The binder covers a surface with an aromatic middle and charged edges: a phenylalanine and a tyrosine side by side, an arginine-bearing loop on one flank and a pair of glutamates on the other. This surface belongs to the gamma subunit of an NAD-dependent formate dehydrogenase from Actinomycetota.

Target sequence: MARAGRQQTEELTPRSARAEITREIAGRHAGERGPLLPILHAVQREHGYVADEDVAEVADVLNLSVAEVHGTVSFYHDFRRTPAPEHTVEVCRAEACQAVGAAELYAAAQDRFAGRHDVEVREIFCFGNCALGPSASVDGRLRGRVTAEDLAAAERGWTP

The starting design is a 63-residue minibinder that meets it with two helices: SFFEGMSDDQILDFLEKELFPMLIEQYHEAEESGDKEAMRIIKEIFPRYMDLYEEVLERLRNQ

All structures and outcomes here are computed, so they reflect a model's estimate of binding and no experimental measurement. Each mutant is made from the best design so far, the incumbent, and compared with it.

## Arg40 and Glu54

What happens when the binder's second helix takes Arg40 to Asp and Glu54 to Asn? Arg40 forms a salt bridge with target Glu95 and lies against Phe125, while Glu54 hydrogen-bonds to target His41 and Tyr76.

Predicted affinity decreases sharply, and the mutant cannot be placed reliably on the target. Both side chains get shorter, and Asp40 may repel Glu95, but neither mutation can be blamed alone.

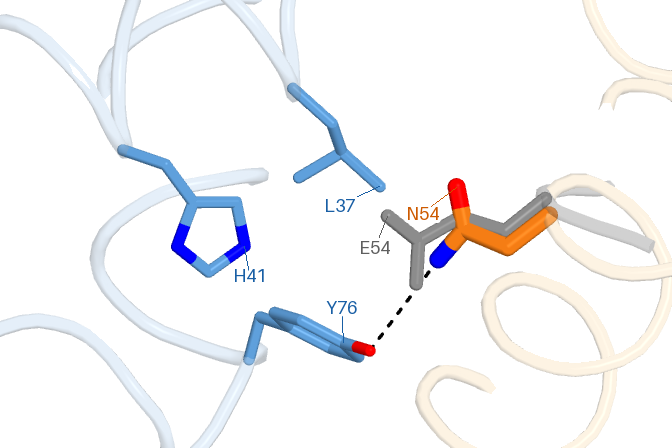
Glu54 to Asn, with the old side chain gray, the new one orange, and target Leu37, His41 and Tyr76 blue. Throughout, dashed lines are the polar contacts of just the one model drawn; the text follows the consensus of the predictions, so the two can differ.

## Asp13 and Met50

How about Asp13 to Pro with Met50 to Phe? Asp13, in the first helix, pairs with target Arg33, and Met50, in the second, rests on target Leu37 and Tyr76.

This mutant ranks far lower and has no dependable binding pose. Proline removes a charge and may disturb the helix, while a rigid ring may not fit where methionine does.

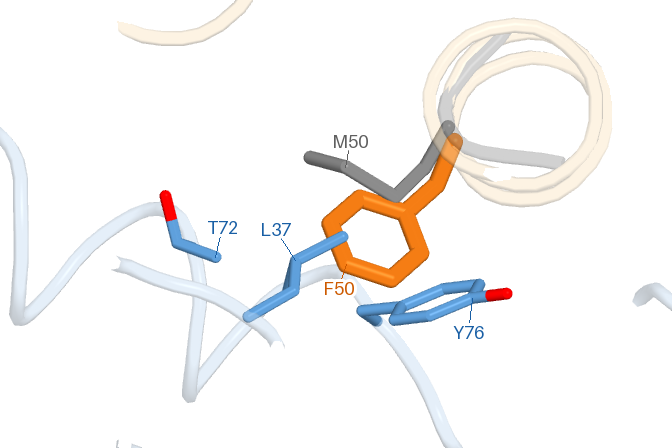
Met50 to Phe, overlaid on the incumbent's pose, near target Leu37, Thr72 and Tyr76.

## Arg40 alone

What does Arg40 to Lys do? It keeps the charge of a residue that touches target Glu95, Gln98 and Phe125 and hydrogen-bonds to the backbone of Arg93.

Predicted binding is weaker. The lysine makes no lasting contact with the target, which suggests that arginine's reach and flat, hydrogen-bonding tip matter beyond its charge.

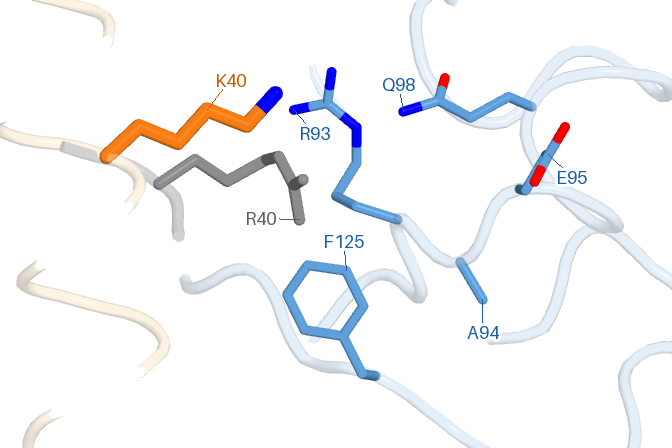
Arg40 to Lys beside target Arg93, Glu95, Gln98 and Phe125.

## Tyr27 and Arg61

Where do Tyr27 to Gly and Arg61 to Lys lead? Tyr27, in the first helix, leans on target Phe75. Arg61, near the end of the second, pairs with target Glu32 and bonds to the Arg33 backbone.

The modelled interaction gets stronger, and this mutant becomes the incumbent. Lys61 keeps the salt bridge. Gly27 only grazes Phe75, but binder His28 now reaches target Ala67, His70 and Phe75. Removing the ring may let the helix settle closer, though the two mutations are not tested separately.

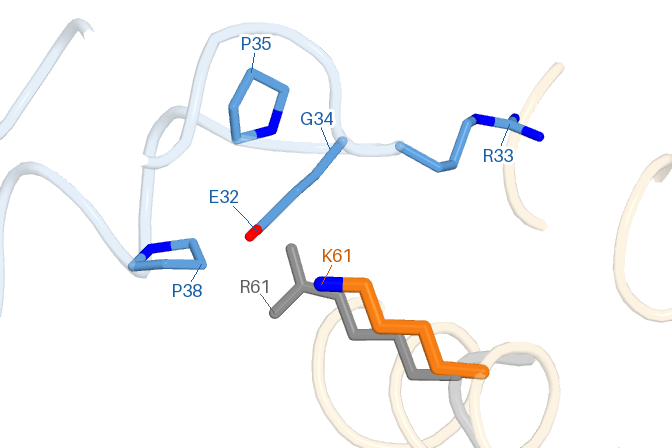
Arg61 to Lys next to target Glu32, Arg33 and Gly34.

## Asp9

Does Asp9 to Gln matter? Asp9 is one of the first helix's acidic residues, with Asp13 and Glu16, that form salt bridges to target Arg33.

The mutant is a much poorer predicted binder, and its position on the target is uncertain. Glutamine can hydrogen-bond but is neutral, so the negative charge is probably important even with other acids nearby.

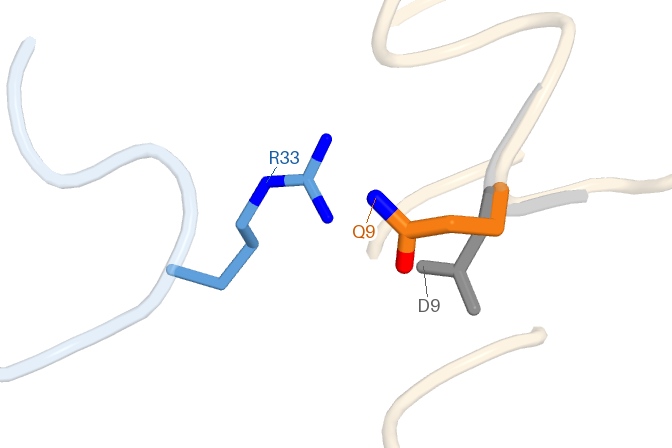
Asp9 to Gln, superimposed on the incumbent's pose, with target Arg33.

## Ile41

What comes of Ile41 to Lys, at a second-helix position with no stable hold on the target?

Predicted affinity increases, and the mutation is carried forward. Lys41 has no stable contact either, and binder Arg40 loses its salt bridge to target Glu95, so the contacts do not explain the gain.

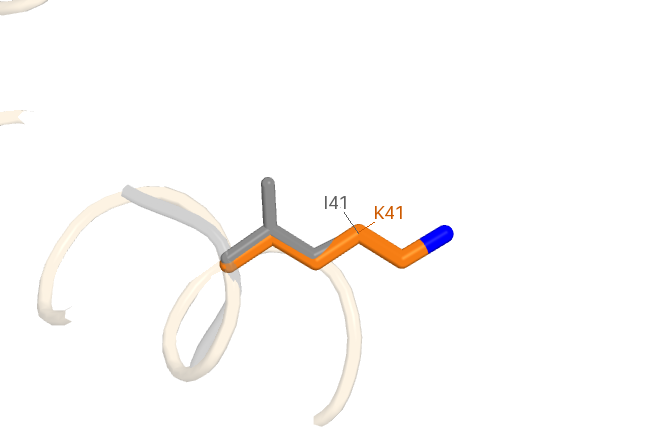
Ile41 to Lys, with no target residue near enough to draw.

## Asp51 and Leu60

How does the second helix respond to Asp51 to His plus Leu60 to Tyr? Asp51 hydrogen-bonds to target Tyr76, while Leu60 has no consistent partner there.

The pair ranks higher and joins the incumbent. His51 keeps the hydrogen bond and lies against target Tyr76 and Phe127, and Tyr60 reaches target Arg33. Salt bridges also return from binder Arg40 and Lys43 to target Glu95 and Glu123. Either new ring, or both, could help by covering more surface.

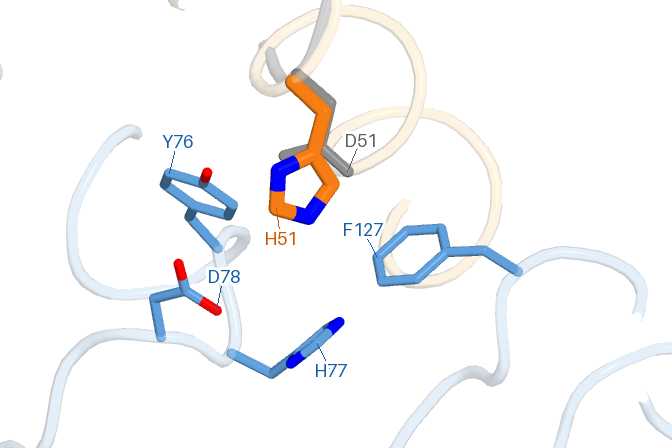
Asp51 to His among target Tyr76, His77, Asp78 and Phe127.

## Arg48

What is the effect of Arg48 to Met, where the second helix meets target Phe127?

Predicted binding is essentially unchanged, so the incumbent keeps its arginine. Methionine touches the same ring, suggesting that this contact relies on the side chain's nonpolar length more than its charge.

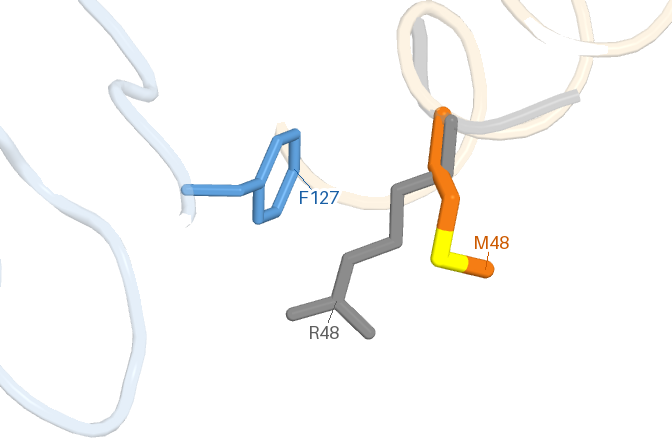
Arg48 to Met alongside target Phe127.

## Gly27

Binder Gly27 hardly reaches target Phe75, so what does Gly27 to Phe bring?

The modelled interaction gets much weaker. Phe27 does meet Phe75, but binder His28 and Met39 lose that ring, and binder Ile24 loses target Glu68. A bulky side chain here seems to make its own contact at its neighbours' expense.

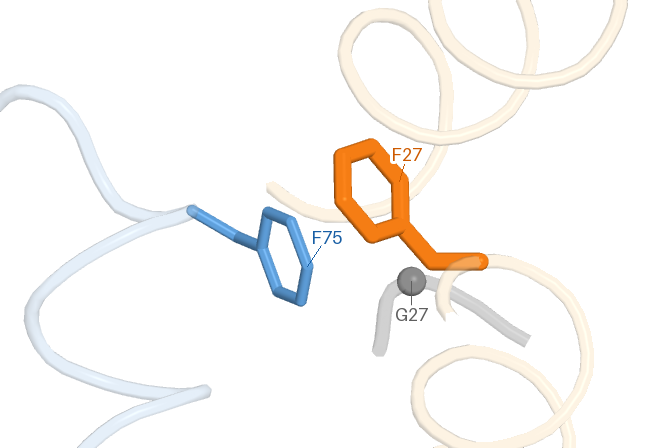
Gly27 to Phe facing target Phe75.

## Gly27 and Glu54

What about Gly27 to Trp together with Glu54 to Tyr? The glycine skims target Phe75, and the glutamate touches target Leu37 while hydrogen-bonding to His41 and Tyr76.

Predicted affinity decreases steeply. Trp27 lies on target Ser74 and Phe75, and again binder His28 and Met39 lose Phe75. Tyr54 trades the old hydrogen bonds for ones to the target backbone at Gly34 and Leu37. Crowding at position 27 is plausible, but either mutation could contribute.

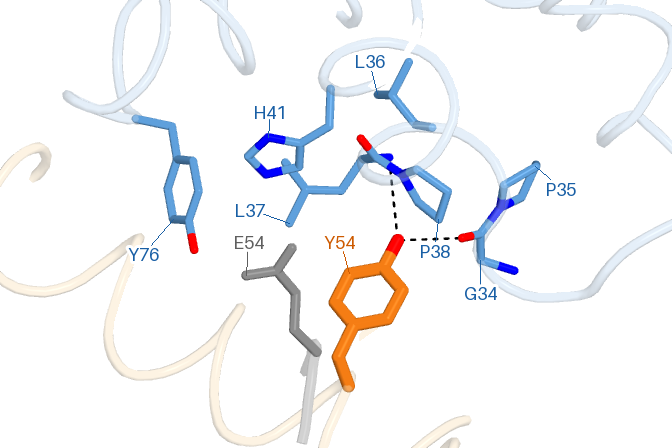
Glu54 to Tyr with target Gly34, Leu37, Pro38, His41 and Tyr76.

## Lys43 and Phe46

How do Lys43 to Arg and Phe46 to Asn fare in the middle of the second helix? Lys43 pairs with target Glu123 and touches Phe125, and Phe46 sits against target Thr72, Phe75 and Tyr76.

The result is a poorer predicted binder. Arg43 keeps the lysine's contacts, whereas Asn46 retains only Phe75, adding a bond to its backbone. Lost aromatic packing is the likelier cause, though it is not isolated.

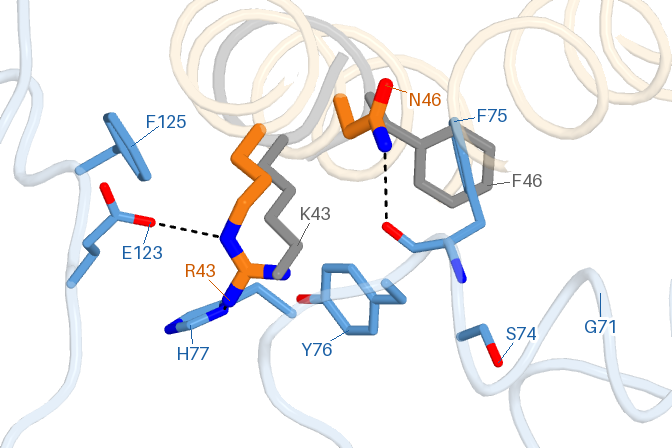
Lys43 to Arg and Phe46 to Asn near target Phe75, Tyr76, Glu123 and Phe125.

## Leu57

What follows from Leu57 to Gln, late in the second helix, where leucine rests on target Arg33 and Gly34?

The mutant ranks lower. Gln57 hydrogen-bonds to the backbone of both residues, but the packing goes, as does the salt bridge from binder Asp13 to Arg33. Polar groups must give up water to pair, so the new bonds may not repay those losses.

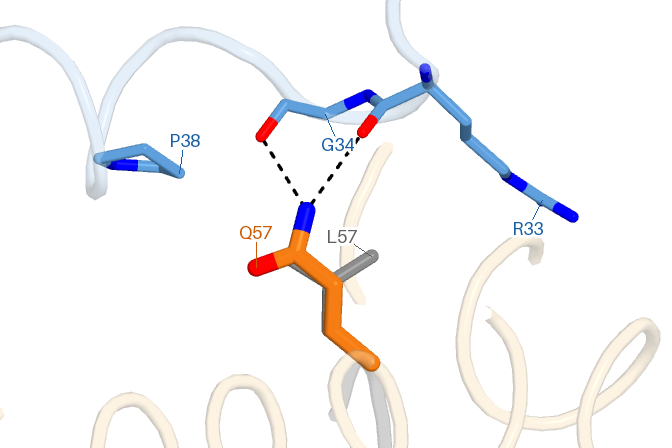
Leu57 to Gln by target Arg33, Gly34 and Pro38.

## His28 and Leu57

What if His28 to Arg accompanies Leu57 to Phe? His28 touches target Ala67 and Phe75, while Leu57 lies on the target's Arg33 and Gly34.

Together they weaken predicted binding. Arg28 scarcely meets Phe75, Phe57 keeps only Arg33, and binder Asp13 and Lys61 lose their salt bridges. Leucine may fit this loop better than either replacement, although Arg28 could share the blame.

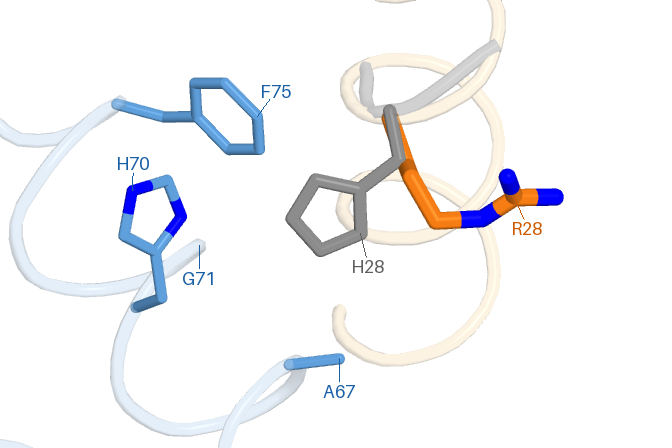
His28 to Arg opposite target Ala67, His70, Gly71 and Phe75.

## Gly27 and a flexible chain

How does Gly27 to Met behave, putting a flexible side chain where glycine just brushes target Phe75?

Predicted binding is far weaker. Met27 contacts Phe75, but binder His28 loses it, and binder Phe46 leaves target Thr72 and Tyr76. The trouble at this position appears to be bulk, whether aromatic or not.

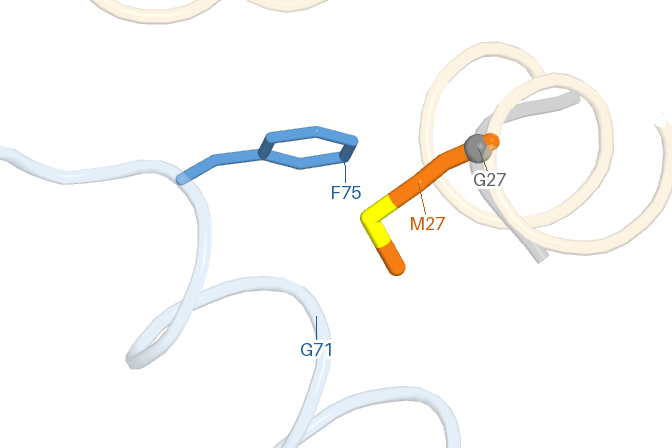
Gly27 to Met beside target Gly71 and Phe75.

## His28 alone

What does His28 to Gly change, removing the side chain that touches target Ala67 and Phe75?

It ranks about level with the incumbent, which stays. Gly28 has little contact with Phe75, while binder Glu31 gains a hydrogen bond to target His70 that may compensate. The histidine looks dispensable, so its lost contact probably cannot explain the results at position 27 by itself.

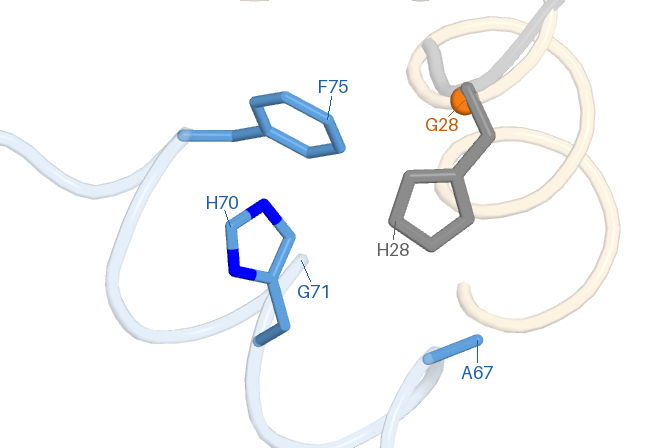
His28 to Gly near target Ala67, His70, Gly71 and Phe75.

## Pro47

And Pro47 to Asn? This proline sits within the second helix, against target Tyr76, His77 and Phe127.

The mutant is a better predicted binder and takes over as incumbent. Asn47 hydrogen-bonds to the target backbone at Phe75 and His77 while nestling against Tyr76, Phe125 and Phe127. It likely gains by adding polar bonds without giving up packing, and removing proline may also ease the helix.

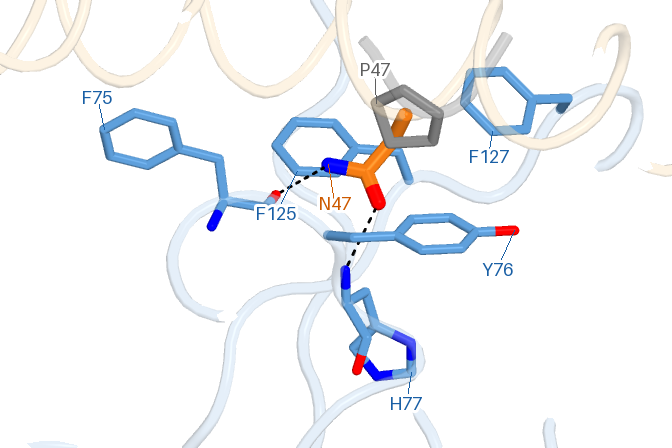
Pro47 to Asn among target Phe75, Tyr76, His77, Phe125 and Phe127.

## What the predictions favor

That last mutant is the best design overall and ranks far higher than the start. It carries Tyr27 to Gly, Ile41 to Lys, Pro47 to Asn, Asp51 to His, Leu60 to Tyr and Arg61 to Lys.

Final sequence: SFFEGMSDDQILDFLEKELFPMLIEQGHEAEESGDKEAMRKIKEIFNRYMHLYEEVLERYKNQ

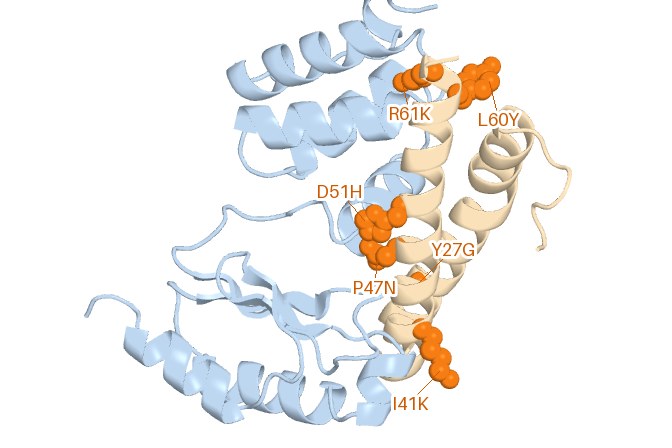
The final complex, with the target pale blue, the binder pale orange and the mutated side chains as orange spheres.

Around target Arg33, the predictions favor acidic side chains at binder positions 9, 13 and 16, with the clearest evidence for Asp9. Binder Leu57 supplies nonpolar packing on the same loop, joined in the final design by Tyr60 and Lys61. On the opposite flank they favor arginine at binder position 40, while a positive charge at 43 pairs with target Glu123.

Across the aromatic middle, the favored design sets binder Phe46 and Met50 against the target and adds side chains that both pack and hydrogen-bond: Asn47, His51 and Glu54. Of these, only Asn47 is tested alone. Binder positions 28 and 48 tolerate some change, and lysine is preferred to isoleucine at 41 for no evident reason.

The predictions argue against neutralizing binder Asp9, shortening Arg40 or trading nonpolar packing for hydrogen bonds at 57, and probably at 46. Most consistently, they disfavor bulk at position 27, where glycine appears to leave room for the rest of the binder to close around target Phe75.